Scientist: The target is a DUF3471 domain-containing protein from an Acidobacteriota bacterium, possibly just one domain of it. Where does our nanobody sit?

Colleague: On a patch of strands and the loops beside them. Every structure and outcome here is a model's prediction, and none is an experimental measurement.

Scientist: Here is the target sequence: MSGFHQLRDFRYRLTVDTAVISTLNGKPRVVTIPAKSTITILDGPFNGARLVEIFWEGKTLMMFTADLKAHAELVDRKKMGISD

And the starting nanobody: QVQLQESGGGLVQAGGSLRLSCAASGTISSLVFVGWYRQAPGKERELVAGILNDGSTFYADSVKSRFTISRDNAKNTVYLQMNSLKPEDTAVYYCAALKSFRDGNFYWGQGTQVTVSS

Predicted structure:
Amino acid sequence: MSGFHQLRDFRYRLTVDTAVISTLNGKPRVVTIPAKSTITILDGPFNGARLVEIFWEGKTLMMFTADLKAHAELVDRKKMGISD
Amino acid sequence: QVQLQESGGGLVQAGGSLRLSCAASGTISSLVFVGWYRQAPGKERELVAGILNDGSTFYADSVKSRFTISRDNAKNTVYLQMNSLKPEDTAVYYCAALKSFRDGNFYWGQGTQVTVSS
Repeated sequence: MSGFHQLRDFRYRLTVDTAVISTLNGKPRVVTIPAKSTITILDGPFNGARLVEIFWEGKTLMMFTADLKAHAELVDRKKMGISD
Repeated sequence: QVQLQESGGGLVQAGGSLRLSCAASGTISSLVFVGWYRQAPGKERELVAGILNDGSTFYADSVKSRFTISRDNAKNTVYLQMNSLKPEDTAVYYCAALKSFRDGNFYWGQGTQVTVSS
């Protein structure tokens, strides 16, 4: 995999409780995702490769890429159901 | 269009305290995020603390309970109170801001050196 534009649909497991940002209703607030949770990358990175959009528990959230690098382990890519 | 100016860095003994300030040239309450990053030699720039426009805050695990971020909208300034400083807190500290989470770039200050001696 080369470059950040190819992160979409990759799934990561968080190794620690991780603060992320909800932008629901245009009102940013902090949300904490528990350790061992699995997240999916939806879009990004944004803002000079410092933010990604993620999906977790039915929520779309913004996560700092620094937290992804420090607190997440790659699991797989969500498109596992694609037949050959 | 947003300019950020840090102050308050310096040399401090371990166990000591320091307060960093970040003054913004634009209206700070219109920024969706203001915060602090730091970069130690040989390491990538890492998020330290952030404050959102609703006043909610978050911190890196390594600084929780020791550092406090706060904002004074009347002064267009964000502060980082750093207590119980350790040598591993030594880094250049950057103020950072966003107008939008999806578009644009971070606005960065020039950085201020914090050195914690034993």

Numbering runs sequentially along each chain, with no antibody scheme. What touches what at the start?

Colleague: The binder's CDR2 lies over a largely hydrophobic surface that includes target Ile21, Val30 and Phe64. CDR3 reaches from Ile21 to the target loop carrying Phe46, Asn47 and Gly48.

Scientist: The first trial changes binder Ser56 in CDR2, and Ser100 and Asn105 in CDR3, all to Asp. Ser56 grazes target Pro28, Arg29 and Val30, the backbone of Ser100 hydrogen-bonds to Asn47, and Asn105 brushes Asn47 and Gly48. What happens?

Colleague: Computed binding goes up, and this becomes the parent sequence, the one later mutations build on. Asp56 packs against target Arg29 and Val30 and hydrogen-bonds to the Val30 backbone. Asp105 bonds to the Gly48 backbone, while Asp100 keeps the link to Asn47. Carboxylates are good acceptors for backbone amides, which may explain the gain, though no mutation can take the credit alone.

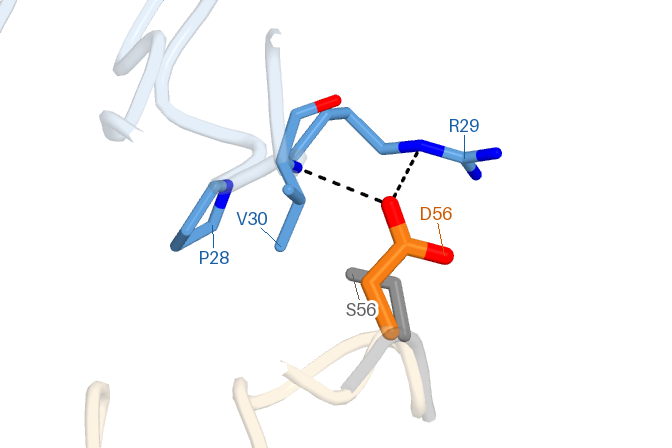
Ser56 to Asp beside target Pro28, Arg29 and Val30, with the old side chain gray, the new one orange and target residues blue. Only one of the repeated predictions is pictured each time, with dashes for its possible hydrogen bonds; some don't hold up in repeat predictions, and the text doesn't count them.

Scientist: Next come Asp54 to Ser in CDR2 and Asp103 to Ala in CDR3. Asp54 forms a salt bridge with target Arg29, and the backbone of Asp103 bonds to Asn47.

Colleague: Computed binding goes up, so both are kept. Ser54 still rests against Arg29 but trades the salt bridge for a hydrogen bond to the Pro28 backbone. Ala103 retains the bond to Asn47. The salt bridge seems dispensable, although either mutation could be driving the gain.

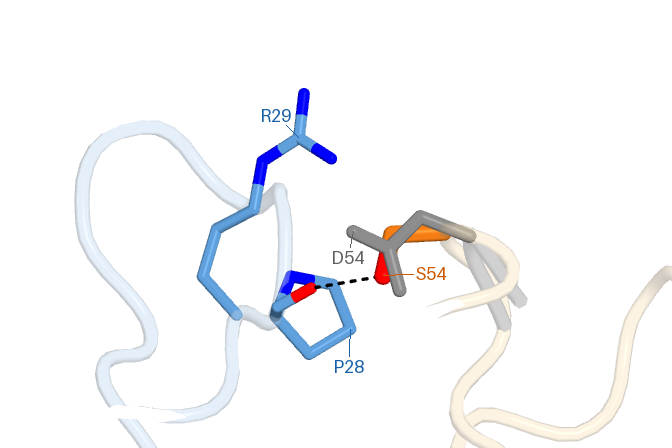
Asp54 to Ser, with target Pro28 and Arg29.

Scientist: What about Phe58 to Trp, Gly104 to Asn and Phe106 to His? In CDR2, Phe58 lies against target Ala19, Val30 and Phe64. In CDR3, Gly104 bonds through its backbone to Asn47, and Phe106 leans on Asn47, Arg50 and Leu51.

Colleague: Computed binding goes down sharply, and the parent sequence stays. Trp58 bonds to target Asp67 but leaves Val30 and Phe64. Asn104 makes a backbone bond to Gly48 instead of Asn47, and His106 loses Arg50 and Leu51. The lost packing probably outweighs the new polar contacts.

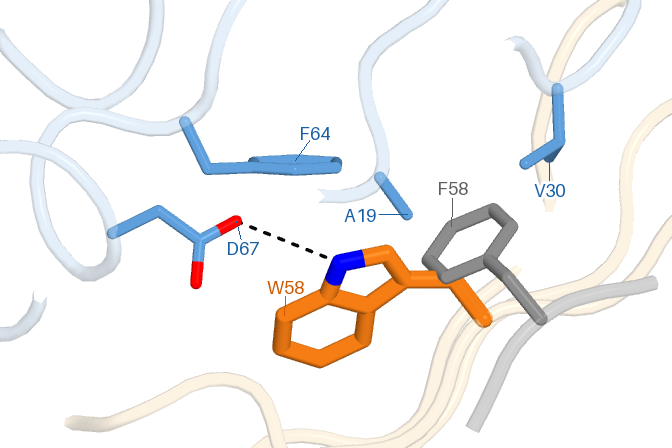
Phe58 to Trp, with target Ala19, Val30, Phe64 and Asp67.

Scientist: In CDR1, binder Val32 only skims target Pro28. How does Val32 to Phe fare?

Colleague: There is a large drop in computed binding, so Val stays. The new ring reaches target Ile21, Thr23 and Pro28, but binder Phe101 loses its hold on Ile21 and Pro28. The two rings apparently compete for a surface that is already well covered.

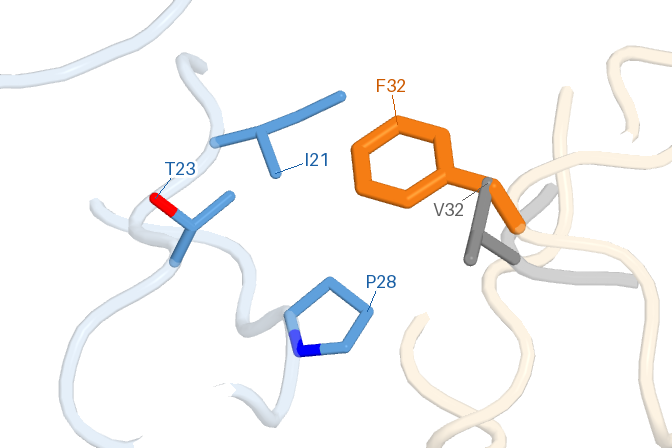
Val32 to Phe, with target Ile21, Thr23 and Pro28.

Scientist: Now Phe58 to His with Gly104 to Leu. Again, Phe58 covers target Ala19, Val30 and Phe64, and Gly104 bonds to Asn47.

Colleague: Computed binding goes down, and neither is kept. His58 holds Ala19 and Phe64 and bonds to Asp67, but lets go of Val30. Leu104 switches to the Gly48 backbone, and binder Asp100 and Ala103 lose their bonds to Asn47. The more polar ring, the rearranged loop or both could be responsible.

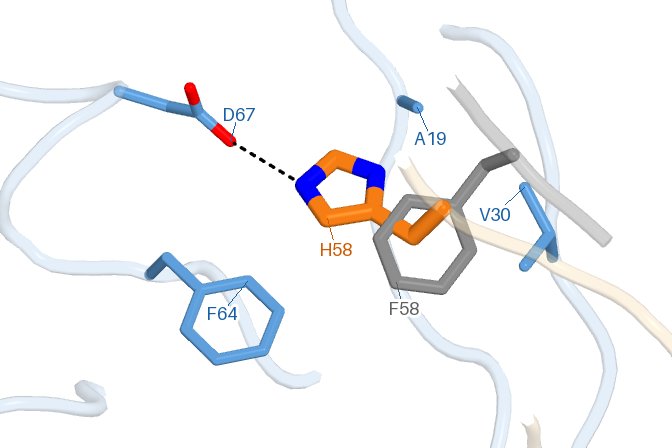
Phe58 to His, with target Ala19, Val30, Phe64 and Asp67.

Scientist: And Ala103 to Ser alone? That binder residue meets target Asn47 through its backbone.

Colleague: Computed binding goes down, so Ala remains. Ser103 makes the same bond, and the contacts don't explain the loss.

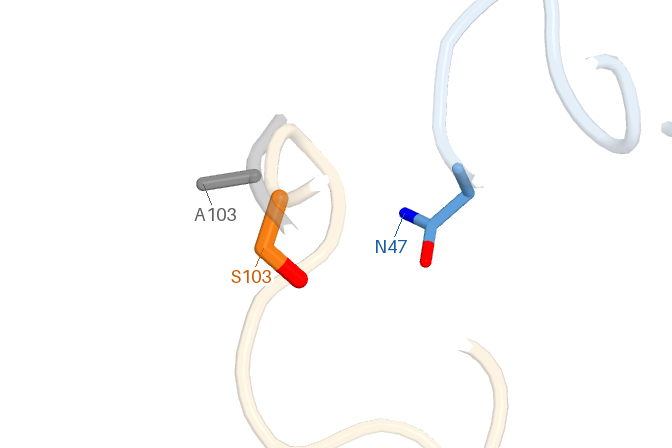
Ala103 to Ser, with target Asn47.

Scientist: Its neighbour also has a backbone bond to target Asn47. What does Gly104 to Ser do?

Colleague: Down goes computed binding, and the parent sequence keeps Gly. Ser104 bonds to the target's Gly48 backbone, as Asn and Leu do. Binder Phe101 gains a bond to Asn47, but Asp100 and Ala103 lose theirs, and Phe106 comes off Leu51. Glycine can adopt backbone angles that strain other residues, so I infer that even a small side chain reshapes this turn.

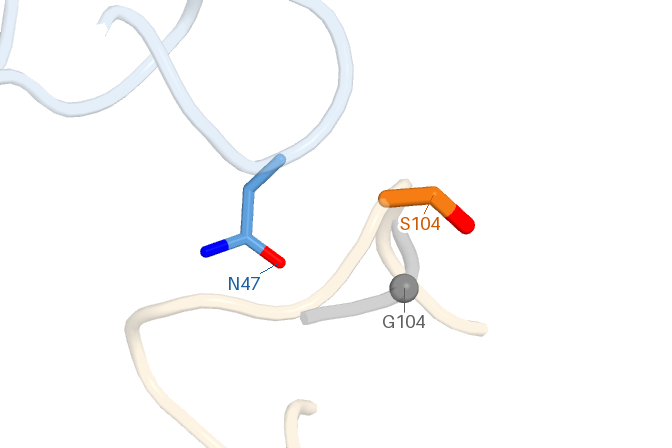
Gly104 to Ser, with target Asn47.

Scientist: Back in CDR2, the next trial is Asn53 to Ser. Asn53 makes only glancing contact with target Pro28.

Colleague: With that, computed binding goes up, and Ser53 joins the parent sequence. It is just as distant a partner for Pro28, and binder Ser54 actually stops packing on Arg29. The contacts offer no explanation, though Ser might suit the loop's own shape.

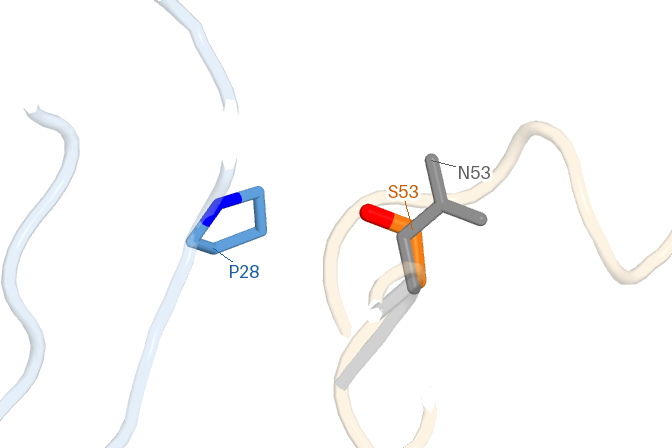
Asn53 to Ser, with target Pro28.

Scientist: Then Asp56 to Phe. Asp56 sits against target Arg29 and Val30 and bonds to the Val30 backbone.

Colleague: Computed binding goes down a long way, so Asp stays. Phe56 packs on the same residues but cannot make the hydrogen bond. That suggests this spot needs an acceptor for the target's backbone, perhaps helped by a negative charge near Arg29.

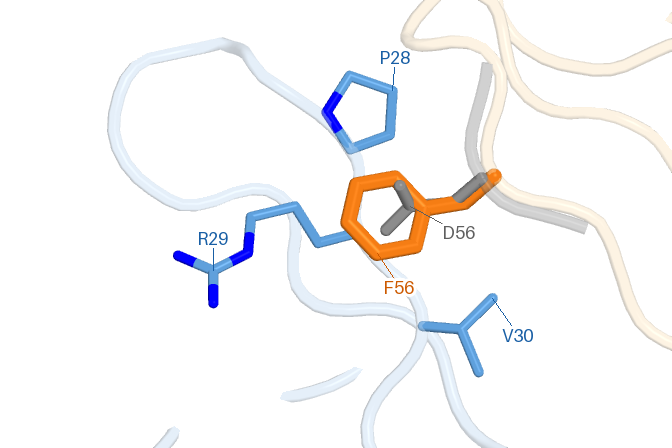
Asp56 to Phe, with target Pro28, Arg29 and Val30.

Scientist: Suppose we combine Asp56 to Tyr, Gly104 to Asn and Phe106 to Leu. Those binder residues currently engage target Arg29 and Val30, the Asn47 loop, and Asn47, Arg50 and Leu51, respectively.

Colleague: Computed binding goes down steeply, and the set is discarded. The model cannot place the nanobody reliably, so there are no new contacts to read. Replacing Asp56 or Gly104 alone is costly in other trials, so both are suspects, and Leu106 can't be judged separately.

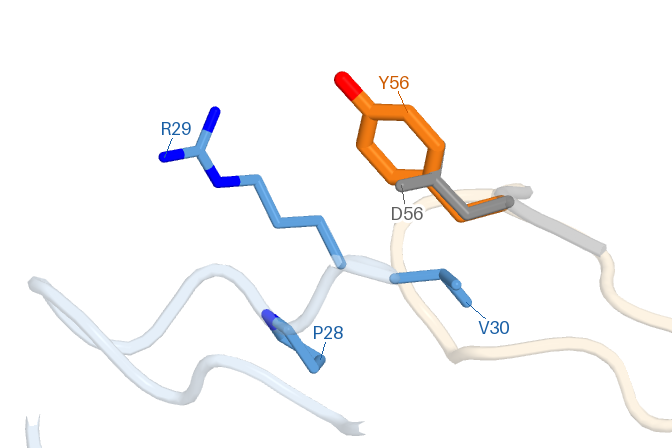
Asp56 to Tyr, with target Pro28, Arg29 and Val30.

Scientist: Another combination is Asp56 to Leu, Phe58 to Ile and Arg102 to Thr. Asp56 bonds to target Val30, and Phe58 covers Val30 and Phe64. Arg102, in CDR3, lies on Phe46 and forms salt bridges with Asp43 and Glu53.

Colleague: The fall in computed binding is large, leaving the parent sequence unchanged. The docked position is too uncertain to describe. These mutations remove an acceptor, an aromatic ring and a positive charge together, and any of those losses could matter.

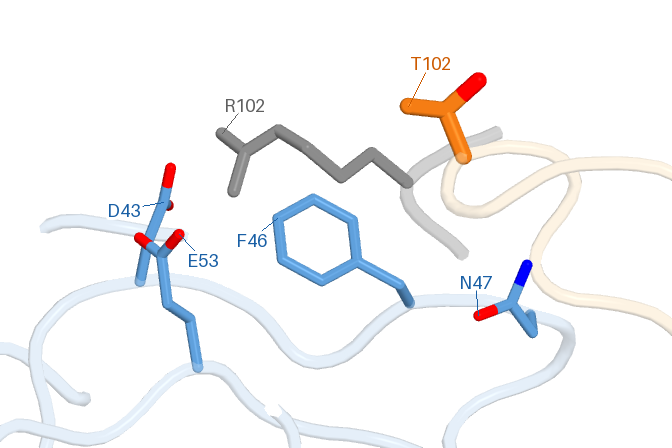
Arg102 to Thr, with the variant laid onto the earlier design's pose beside target Asp43, Phe46, Asn47 and Glu53.

Scientist: Within CDR3, take Phe101 to Trp, Arg102 to Asn and Phe106 to Leu. Phe101 nestles among target Ile21, Thr23, Pro28, Leu51 and Met62. Arg102 pairs with Asp43 and Glu53, and Phe106 rests on Asn47, Arg50 and Leu51.

Colleague: Computed binding goes down heavily, with no dependable model of the complex, and none is carried forward. Trp may be too bulky for its spot, and Asn cannot form salt bridges, but those are inferences from chemistry alone.

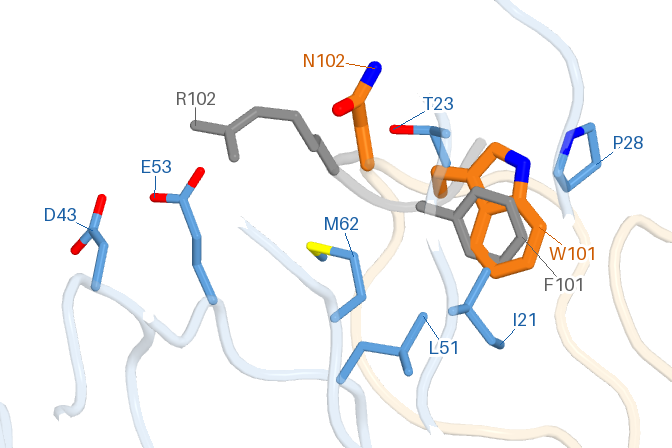
Phe101 to Trp and Arg102 to Asn, with target Ile21, Thr23, Pro28, Asp43, Leu51, Glu53 and Met62.

Scientist: What of Asp100 to Gln? Binder Asp100 reaches target Asn47 through its backbone.

Colleague: This time computed binding goes up, and Gln100 enters the parent sequence. The backbone bond persists, and the gains appear elsewhere. Binder Arg102 adds a backbone bond to Asn47 and packs on Met62, while Ser54 returns to Arg29. The effect looks indirect, perhaps because a neutral side chain lets CDR3 settle more closely.

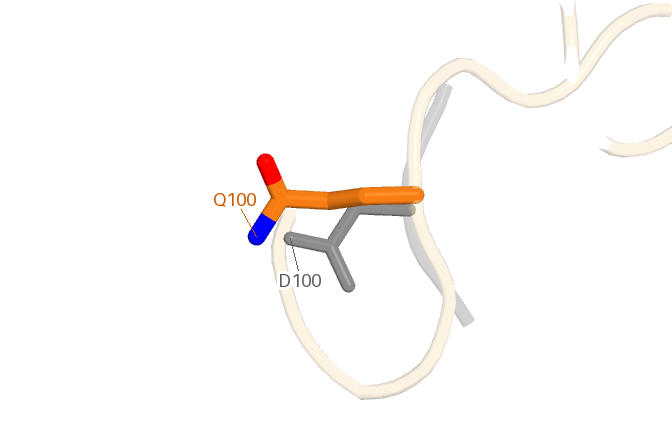
Asp100 to Gln, with no target residue near enough to be drawn.

Scientist: Binder Ser54 bonds to the target's Pro28 backbone and touches Arg29. What follows from Ser54 to Phe?

Colleague: Computed binding holds about level, and Ser is retained. Phe54 packs on target Lys27 and Pro28 instead, and binder Val32 closes onto Pro28, while Arg102 loses a hydrogen bond to Thr23. The added packing seems to offset the lost bonds.

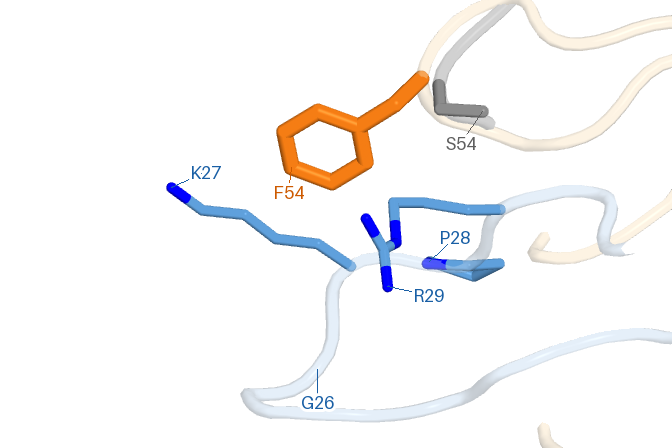
Ser54 to Phe, with target Gly26, Lys27, Pro28 and Arg29.

Scientist: Consider Ser54 to Arg, Asp56 to Leu and Gly104 to Asp. At present they hydrogen-bond to target Pro28, Val30 and Asn47, in that order.

Colleague: Computed binding goes down by a wide margin, so the parent sequence stands. No trustworthy pose emerges. Arg54 would put a positive charge near target Lys27 and Arg29, which may add to the likely cost of losing Asp56 and Gly104.

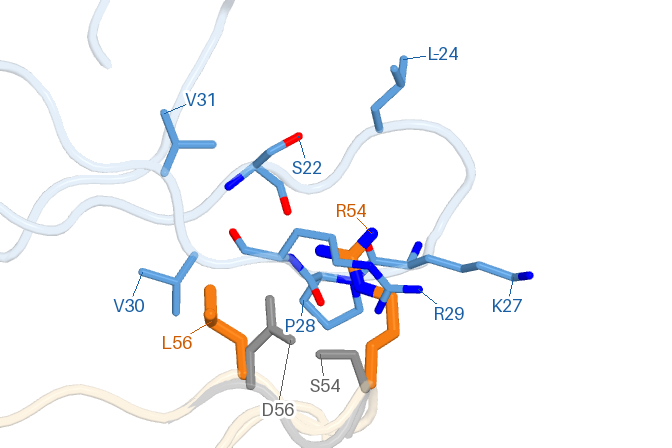
Ser54 to Arg and Asp56 to Leu, with the variant laid onto the earlier design's pose beside target Ser22, Leu24, Lys27, Pro28, Arg29, Val30 and Val31.

Scientist: How about Ser53 to Gly, where the binder just brushes target Pro28?

Colleague: Computed binding goes down, and Ser53 stays. The faint contact is unchanged, though binder Arg102 loses its bond to Thr23. Gly may leave CDR2 too flexible, but the local contacts don't show why Ser outperforms both Gly and Asn.

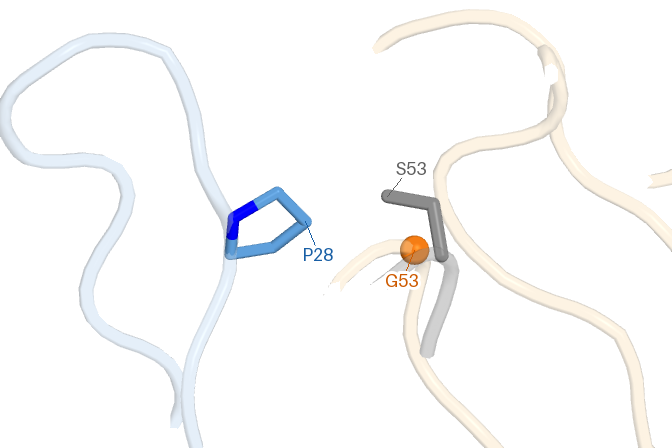
Ser53 to Gly, with target Pro28.

Scientist: And Phe101 to Tyr? The binder's ring now packs against target Ile21, Thr23, Pro28 and Leu51.

Colleague: Computed binding goes down, so Phe is kept. Tyr101 holds Ile21, Thr23 and Pro28 but loses Leu51. Binder Arg102 regains a salt bridge to Asp43 but drops its bond to Thr23, and binder Arg45 comes close to the like-charged target Arg50. The hydroxyl probably fits poorly in this mostly hydrophobic spot and shifts the pose.

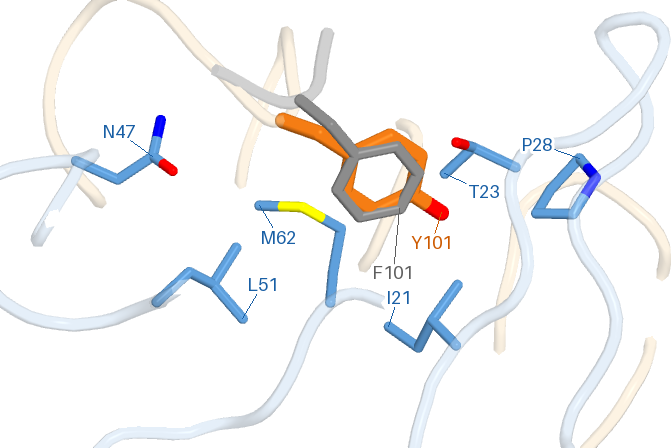
Phe101 to Tyr, with target Ile21, Thr23, Pro28, Asn47, Leu51 and Met62.

Scientist: Which design comes out best overall?

Colleague: The one carrying Ser53, Ser54, Asp56, Gln100, Ala103 and Asp105. Its computed binding is far above the starting nanobody's, and its interface is modelled with confidence.

Its sequence is: QVQLQESGGGLVQAGGSLRLSCAASGTISSLVFVGWYRQAPGKERELVAGILSSGDTFYADSVKSRFTISRDNAKNTVYLQMNSLKPEDTAVYYCAALKQFRAGDFYWGQGTQVTVSS

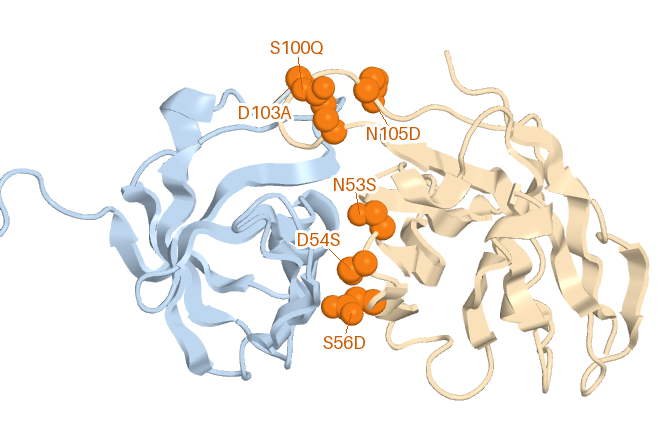
The whole final complex, with the target pale blue, the binder pale orange and side chains that differ from the start as orange spheres.

Scientist: So what does this target want from a binder?

Colleague: The predictions favor hydrophobic cover on its strands, with hydrogen bonds alongside. Binder Phe101 covers target Ile21, Thr23, Pro28 and Leu51, and Asp56 bonds to the Val30 backbone. Gly104 appears to let CDR3 present its backbone to Asn47, with Gln preferred at 100 and Ala at 103. Ser suits position 53, while 54 accepts Ser or Phe.

Binder Phe58 on Val30 and Phe64, Arg102 at Glu53, Asp105 at Gly48 and Phe106 on Arg50 and Leu51 also look worth keeping, though none is tested alone. Binder Phe33, Leu47, Leu52, Leu98 and Trp108 add packing and are never varied. The predictions argue against a hydrophobic residue at 56, a side chain at 104, a hydroxyl on the ring at 101, and bulk at 32 that crowds Phe101.